Client: The target is a DUF1805 domain-containing protein from Anaeramoeba flamelloides.

Target sequence: MSIKKYVYEKIDLKLPLLIIKAKNGLLGCGYLNIETFNKTGESCAIVSGVSTHESMFEALVKFVSKAAQEKGVEKGMTGLEALELMNL

Starting nanobody, numbered sequentially: QVQLQESGGGLVQAGGSLRLSCAASGRTSSIRSMGWFRQAPGKEREFVAAINLRTGSTNYADSVKGRFTISRDNAKNTVYLQMNSLKPEDTAVYYCAARGRDSSGRLQRYWGQGTQVTVSS

The two are predicted to dock like this:
Amino acid sequence: MSIKKYVYEKIDLKLPLLIIKAKNGLLGCGYLNIETFNKTGESCAIVSGVSTHESMFEALVKFVSKAAQEKGVEKGMTGLEALELMNL
Amino acid sequence: QVQLQESGGGLVQAGGSLRLSCAASGRTSSIRSMGWFRQAPGKEREFVAAINLRTGSTNYADSVKGRFTISRDNAKNTVYLQMNSLKPEDTAVYYCAARGRDSSGRLQRYWGQGTQVTVSS
Repeated sequence: MSIKKYVYEKIDLKLPLLIIKAKNGLLGCGYLNIETFNKTGESCAIVSGVSTHESMFEALVKFVSKAAQEKGVEKGMTGLEALELMNL
Repeated sequence: QVQLQESGGGLVQAGGSLRLSCAASGRTSSIRSMGWFRQAPGKEREFVAAINLRTGSTNYADSVKGRFTISRDNAKNTVYLQMNSLKPEDTAVYYCAARGRDSSGRLQRYWGQGTQVTVSS
């Protein structure tokens, strides 16, 4: 199941590399390093233990970049909530 | 429209255990996740643990992983934090938090008043 306003990216590695892009940020999987996004100034939230884009919506955010924090994204919210904040 | 009440804090010796409870009341059907934050004197409030009330999925701060367990009882609108192998650095006020949506669909965050946990050496 996908939500039309987001852009979905998947690269098939040994575990899937998953990204969901909102207007002003992205939700990524555990392959991504949050400190990289702190250096670029991008809004990013990272969830782990996910194998599909759908599962990312319900997963709980583990890491949050500084730019995403400024938009109200916090650890412990769902991936969907983080995406909504980054799509404003 | 959501009220949170923490309980279970107290004084405990290092290595001991405590179980915190957080009961939600009011518009509890709007709550999607609940969790715990803590704040030691002179420090920023920090994330401890959270649980998705629908799926049961959990997340923990690295500093507590393996020692703390968050769980839920949806029938009682209550979440628990089982804290084992406590260390003096776990001393803090522990705040319950809930996240959900108001009647307009906007994301909302609710805080409890906090419960003190003191771990003596």

Consultant: All structures and binding outcomes here come from computation, not from measurement.

Client: What do R101Q and R109L do together?

Consultant: The calculation strongly disfavors them, so the start remains our baseline. In the binder's CDR3, Arg101 forms a salt bridge with the target's Glu84, and Arg109 another with Glu74. With both charges removed, the nanobody has no reliable placement. These acids probably want positive partners, though the step cannot separate the two losses.

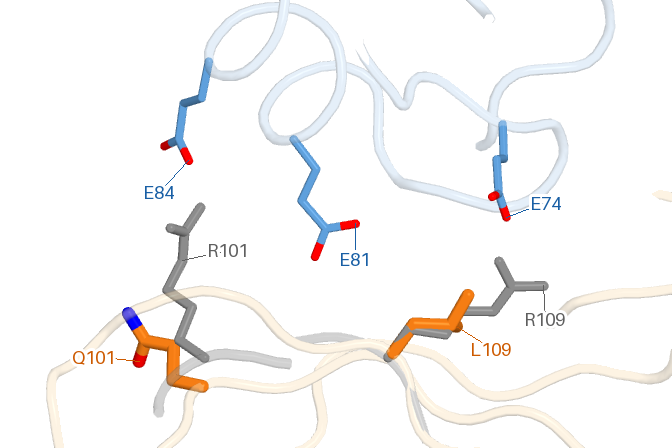
R101Q and R109L laid onto the earlier pose near Glu74, Glu81 and Glu84, with old side chains gray, new ones orange and target residues blue. Only one of the repeated predictions is pictured each time, with dashes for its possible hydrogen bonds; the text goes by what most predictions agree on, which may be fewer bonds.

Client: How about I31V with Q108K?

Consultant: This variant is predicted to bind more tightly and becomes the baseline. Neither binder position, 31 in CDR1 or 108 in CDR3, touches the target consistently before or after, so contacts don't explain the gain.

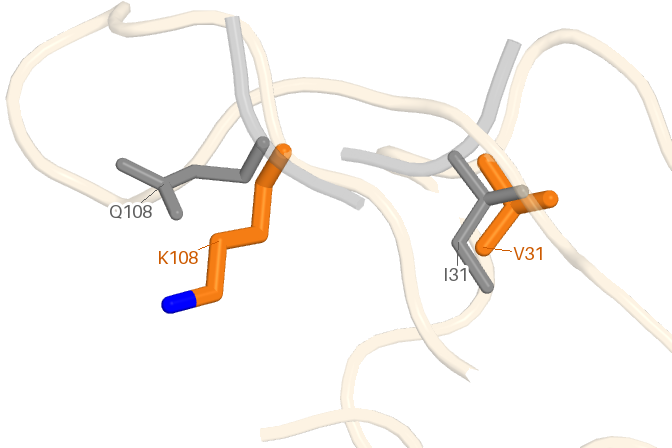
I31V and Q108K, with no target residue close enough to draw.

Client: And N52V with R101V?

Consultant: Predicted binding is much weaker, and the baseline stays. The binder's Asn52, in CDR2, hydrogen-bonds to the side chain and backbone of the target's Glu58 and rests against Leu60. Valine side chains can supply neither those bonds nor the bridge to Glu84, and no convincing pose emerges. Either mutation could be responsible.

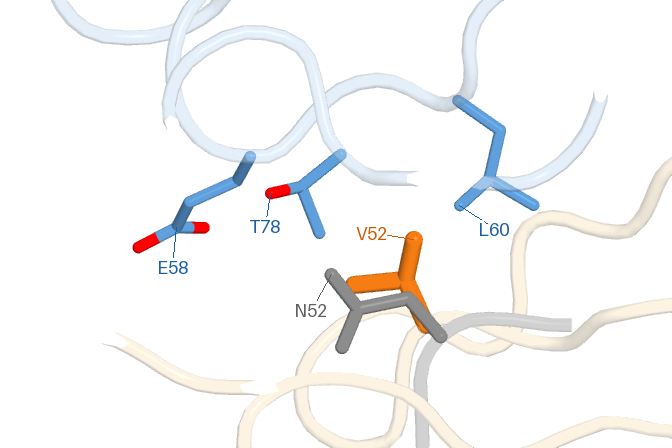
N52V beside the target's Glu58, Leu60 and Thr78.

Client: What about N52S alone?

Consultant: It is favored by the calculation and joins the baseline. Serine keeps the contact with the target's Leu60 but gives up the hydrogen bonds to Glu58, which therefore seem dispensable. Elsewhere, the binder's Arg99 gains a hydrogen bond to the backbone of the target's Gly72, while contacts with the target's Lys62 and Leu85 drop away. These exchanges offer no clear reason for the gain.

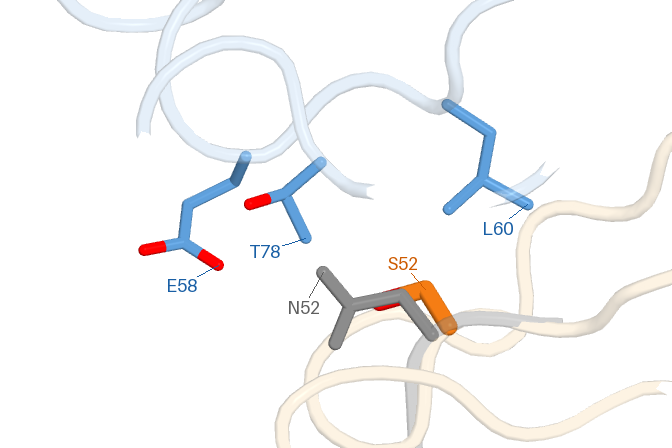
N52S with the target's Glu58, Leu60 and Thr78.

Client: How does M34A fare?

Consultant: The prediction is weaker binding, so we keep methionine. Neither residue at this CDR1 position makes a lasting target contact. Its side chain usually points into a nanobody's core, so shrinking it may loosen the support beneath the loops.

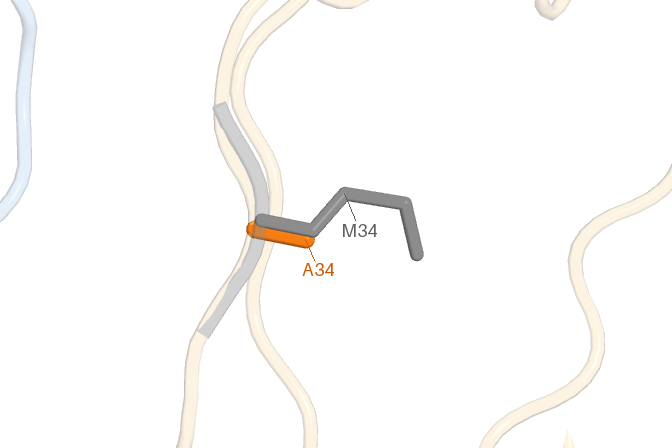
M34A, with no target residue within drawing range.

Client: Suppose we combine S30Y and L107H?

Consultant: That pair is heavily disfavored by the calculation and is dropped. The binder's Ser30, in CDR1, has no stable contact, whereas Leu107, in CDR3, lies against the target's Glu81 and Glu84. The variant has no dependable pose. A polar ring may fit poorly in leucine's place, but the bulky tyrosine could also contribute.

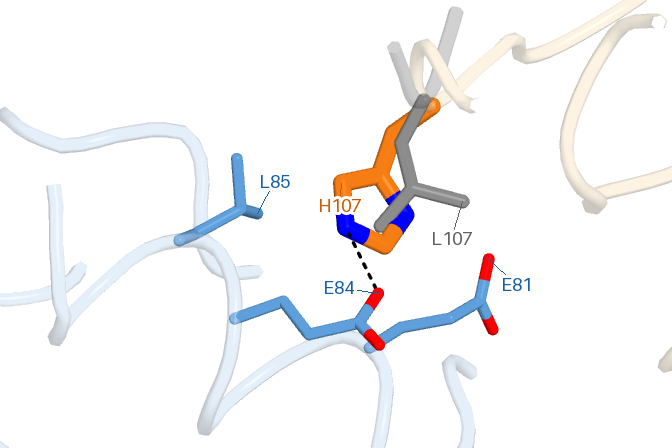
L107H near the target's Glu81, Glu84 and Leu85.

Client: What happens with S33N?

Consultant: It is predicted to bind far more weakly, leaving the baseline unchanged. The binder's Ser33, in CDR1, hydrogen-bonds to the backbone of the target's Gly76, and with asparagine the model cannot settle on a pose. Asparagine can form hydrogen bonds too, so its extra size or different geometry is the likely problem.

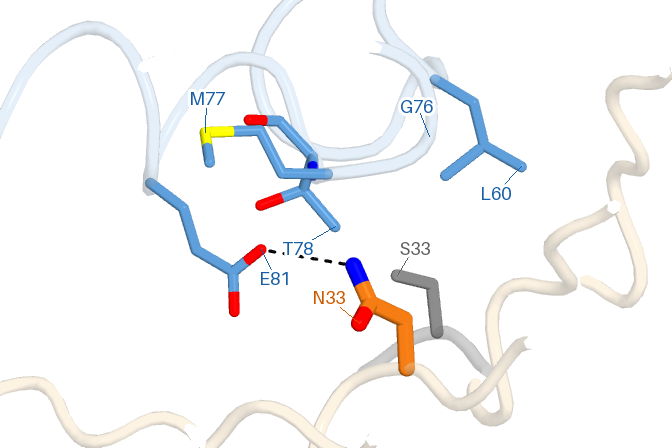
S33N among the target's Leu60, Gly76, Met77, Thr78 and Glu81.

Client: And N59T together with R99N?

Consultant: The calculation favors this step, and both mutations carry forward. In CDR2, Thr59 still leans on the target's Leu60 but lacks asparagine's hydrogen bonds to the backbone of Leu60 and Val61. In CDR3, Asn99 gives up arginine's bond to the target's Gly72 and its bridge to Glu74, retains contact with Met77 and Glu81, and adds a hydrogen bond to Glu81. The binder's Leu107 also regains the target's Leu85. The shorter side chain at 99 may seat CDR3 better, but neither mutation can be credited alone.

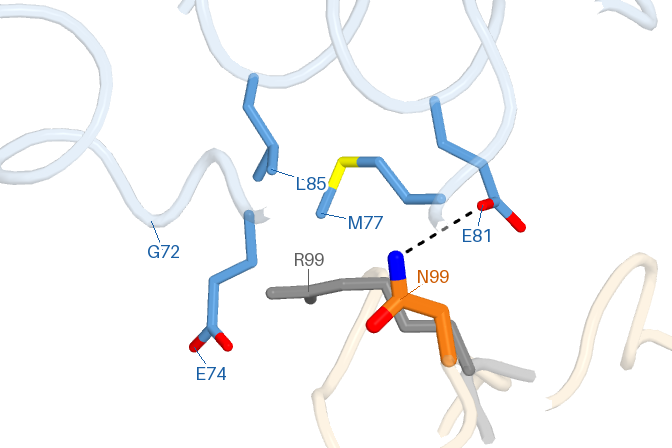
R99N with the target's Gly72, Glu74, Met77, Glu81 and Leu85.

Client: What follows from T58M and R101L?

Consultant: Much weaker predicted binding, so neither is kept. The binder's residue 58, in CDR2, only grazes the target's Leu60 in either form. Leucine at 101 loses the bridge to Glu84 and finds no replacement, and the binder's Asn99 loses its hydrogen bond to Glu81. The missing charge is the likelier cause.

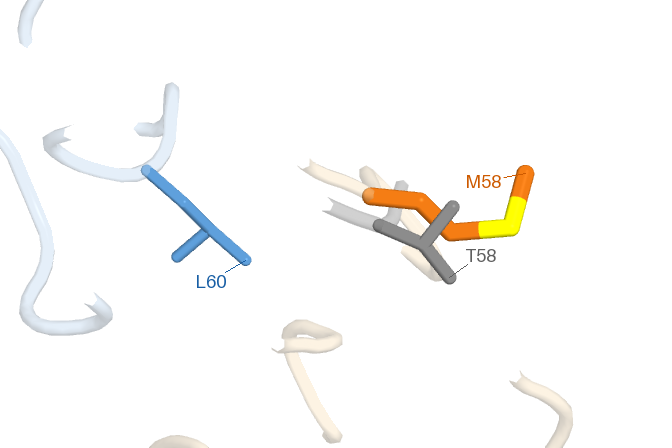
T58M next to the target's Leu60.

Client: How do V31I and N99Y compare?

Consultant: They are disfavored by the calculation, and the baseline holds. Binder position 31 still has no consistent contact. Tyr99 lies against the target's Glu74, Gly76 and Met77 and hydrogen-bonds to the backbone of Lys75, but leaves Glu81. That may be a poor trade, although undoing the earlier I31V could also matter.

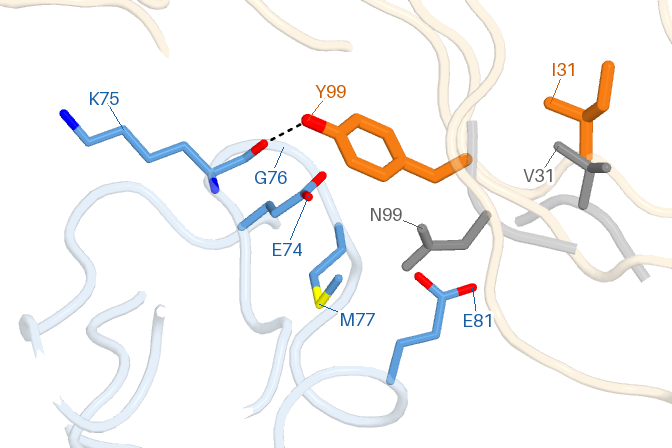
N99Y and V31I, with the target's Glu74, Lys75, Gly76, Met77 and Glu81.

Client: What about R54G with L107D?

Consultant: Predicted binding weakens sharply, so we discard both. Glycine in CDR2 removes Arg54's packing and salt bridge with the target's Glu58. Aspartate replaces Leu107's packing against the target's Glu81 and Leu85 with a negative charge near Glu81 and Glu84. The binder's Asn99 also loses its bond to Glu81. Lost attraction and added repulsion plausibly both count.

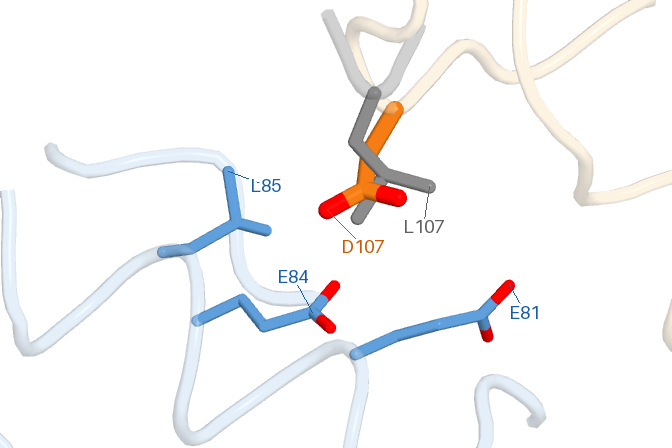
L107D facing the target's Glu81, Glu84 and Leu85.

Client: And I51F with R101E?

Consultant: The calculation comes out strongly against them, and neither is adopted. The binder's Ile51, in CDR2, only brushes the target's Leu60, while glutamate at 101 puts an acid where Glu84 had a positive partner. No trustworthy pose remains. Repulsion is a natural explanation, though phenylalanine might also disturb the fold.

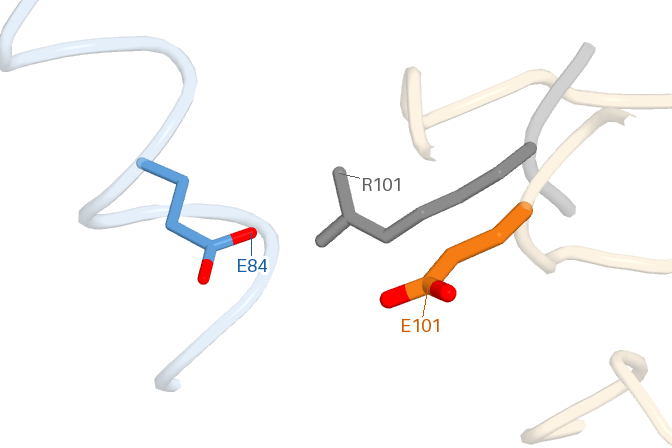
R101E beside the target's Glu84.

Client: What does A50L do alongside L107H?

Consultant: The pair is predicted to bind much more weakly and is set aside. The binder's Ala50, in CDR2, sits against the target's Gly76, a contact leucine loses. The nanobody adopts another pose, with His107 on the target's Met77 instead of Glu81 and Leu85. Leucine may be too large at 50, but histidine at 107 also appears in an earlier disfavored pair.

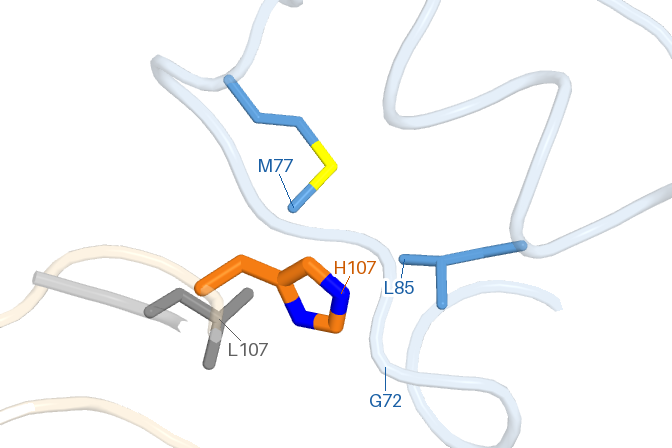
L107H with the old binder laid onto the new pose, near the target's Gly72, Met77 and Leu85.

Client: How is S52D received?

Consultant: It is disfavored by the calculation, so serine stays. The binder's Ser52 now only skims the target's Glu58 and Leu60. Aspartate presses against Leu60 but brings a like charge close to Glu58, which probably explains the decline. The binder's Phe47 and Arg54 also lose packing against the target's Gly76 and Glu58, respectively.

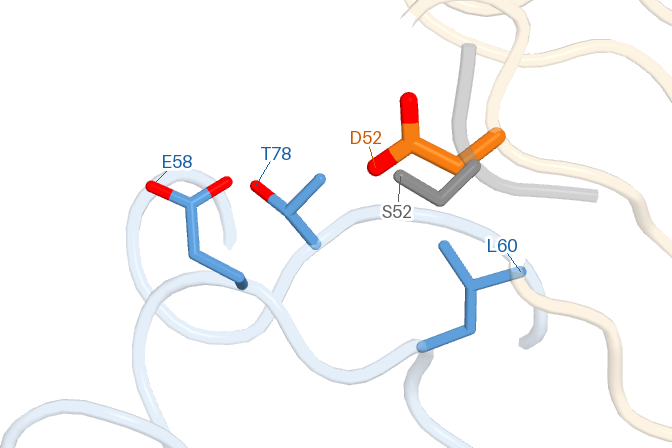
S52D near the target's Glu58, Leu60 and Thr78.

Client: And S52N?

Consultant: Predicted binding is essentially unchanged, and the baseline keeps serine. Asparagine restores the hydrogen bonds to the target's Glu58 and the packing on Leu60, but the binder's Arg32 loses its bridge to Glu58 and its contact with Thr78. These effects may cancel. Serine's earlier advantage seems to depend on the surrounding sequence.

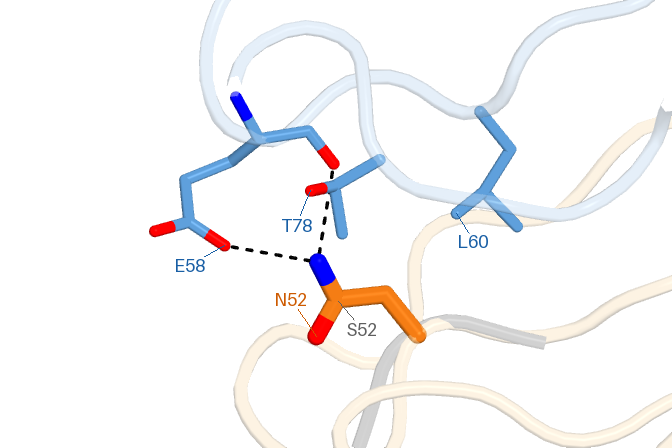
S52N alongside the target's Glu58, Leu60 and Thr78.

Client: What about S33W?

Consultant: Far weaker binding is predicted, so Ser33 remains. Its hydrogen bond to the target's Gly76 backbone disappears, and the nanobody shifts to a different pose with tryptophan against the target's Lys71 and Gly72. As with asparagine, there seems to be too little room for a larger side chain.

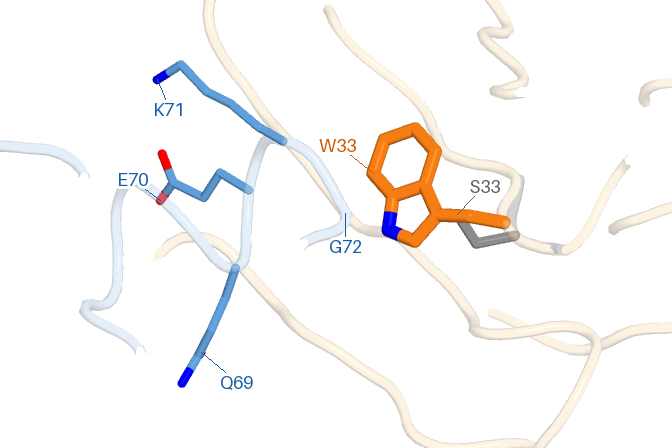
S33W with the old binder laid onto the new pose, near the target's Gln69, Glu70, Lys71 and Gly72.

Client: Which design comes out best overall?

Consultant: The one carrying I31V, N52S, N59T, R99N and Q108K. It is predicted to bind much more tightly than the start, with a confidently modelled interface.

Final sequence: QVQLQESGGGLVQAGGSLRLSCAASGRTSSVRSMGWFRQAPGKEREFVAAISLRTGSTTYADSVKGRFTISRDNAKNTVYLQMNSLKPEDTAVYYCAANGRDSSGRLKRYWGQGTQVTVSS

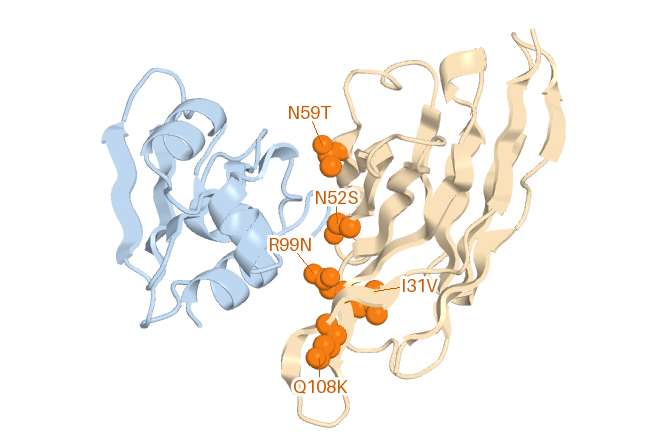
The whole final complex, with the target pale blue, the binder pale orange and side chains that differ from the start as orange spheres.

Client: So what does this target want from a binder?

Consultant: The predictions favor positive charges facing its glutamates: the binder's Arg32 and Arg54 at Glu58, Arg109 at Glu74, and Arg101 at Glu84. Every variant replacing Arg101 is strongly disfavored, though each carries a second mutation.

Around the target's Gly76, they favor small binder residues, most clearly Ser33 with its backbone hydrogen bond and probably Ala50, with framework Phe47 covering the target's Lys75 and Gly76. The preferred design also sets Thr59 against the target's Leu60, a compact polar Asn99 against Met77 and Glu81, and a nonpolar Leu107 against Glu81 and Leu85. Binder position 52 suits neutral serine or asparagine.

In the binder, the calculations argue against acids near the target's glutamates, removing the bridging arginines at 54, 101 and 109, enlarging Ser33, and trimming Met34 to alanine.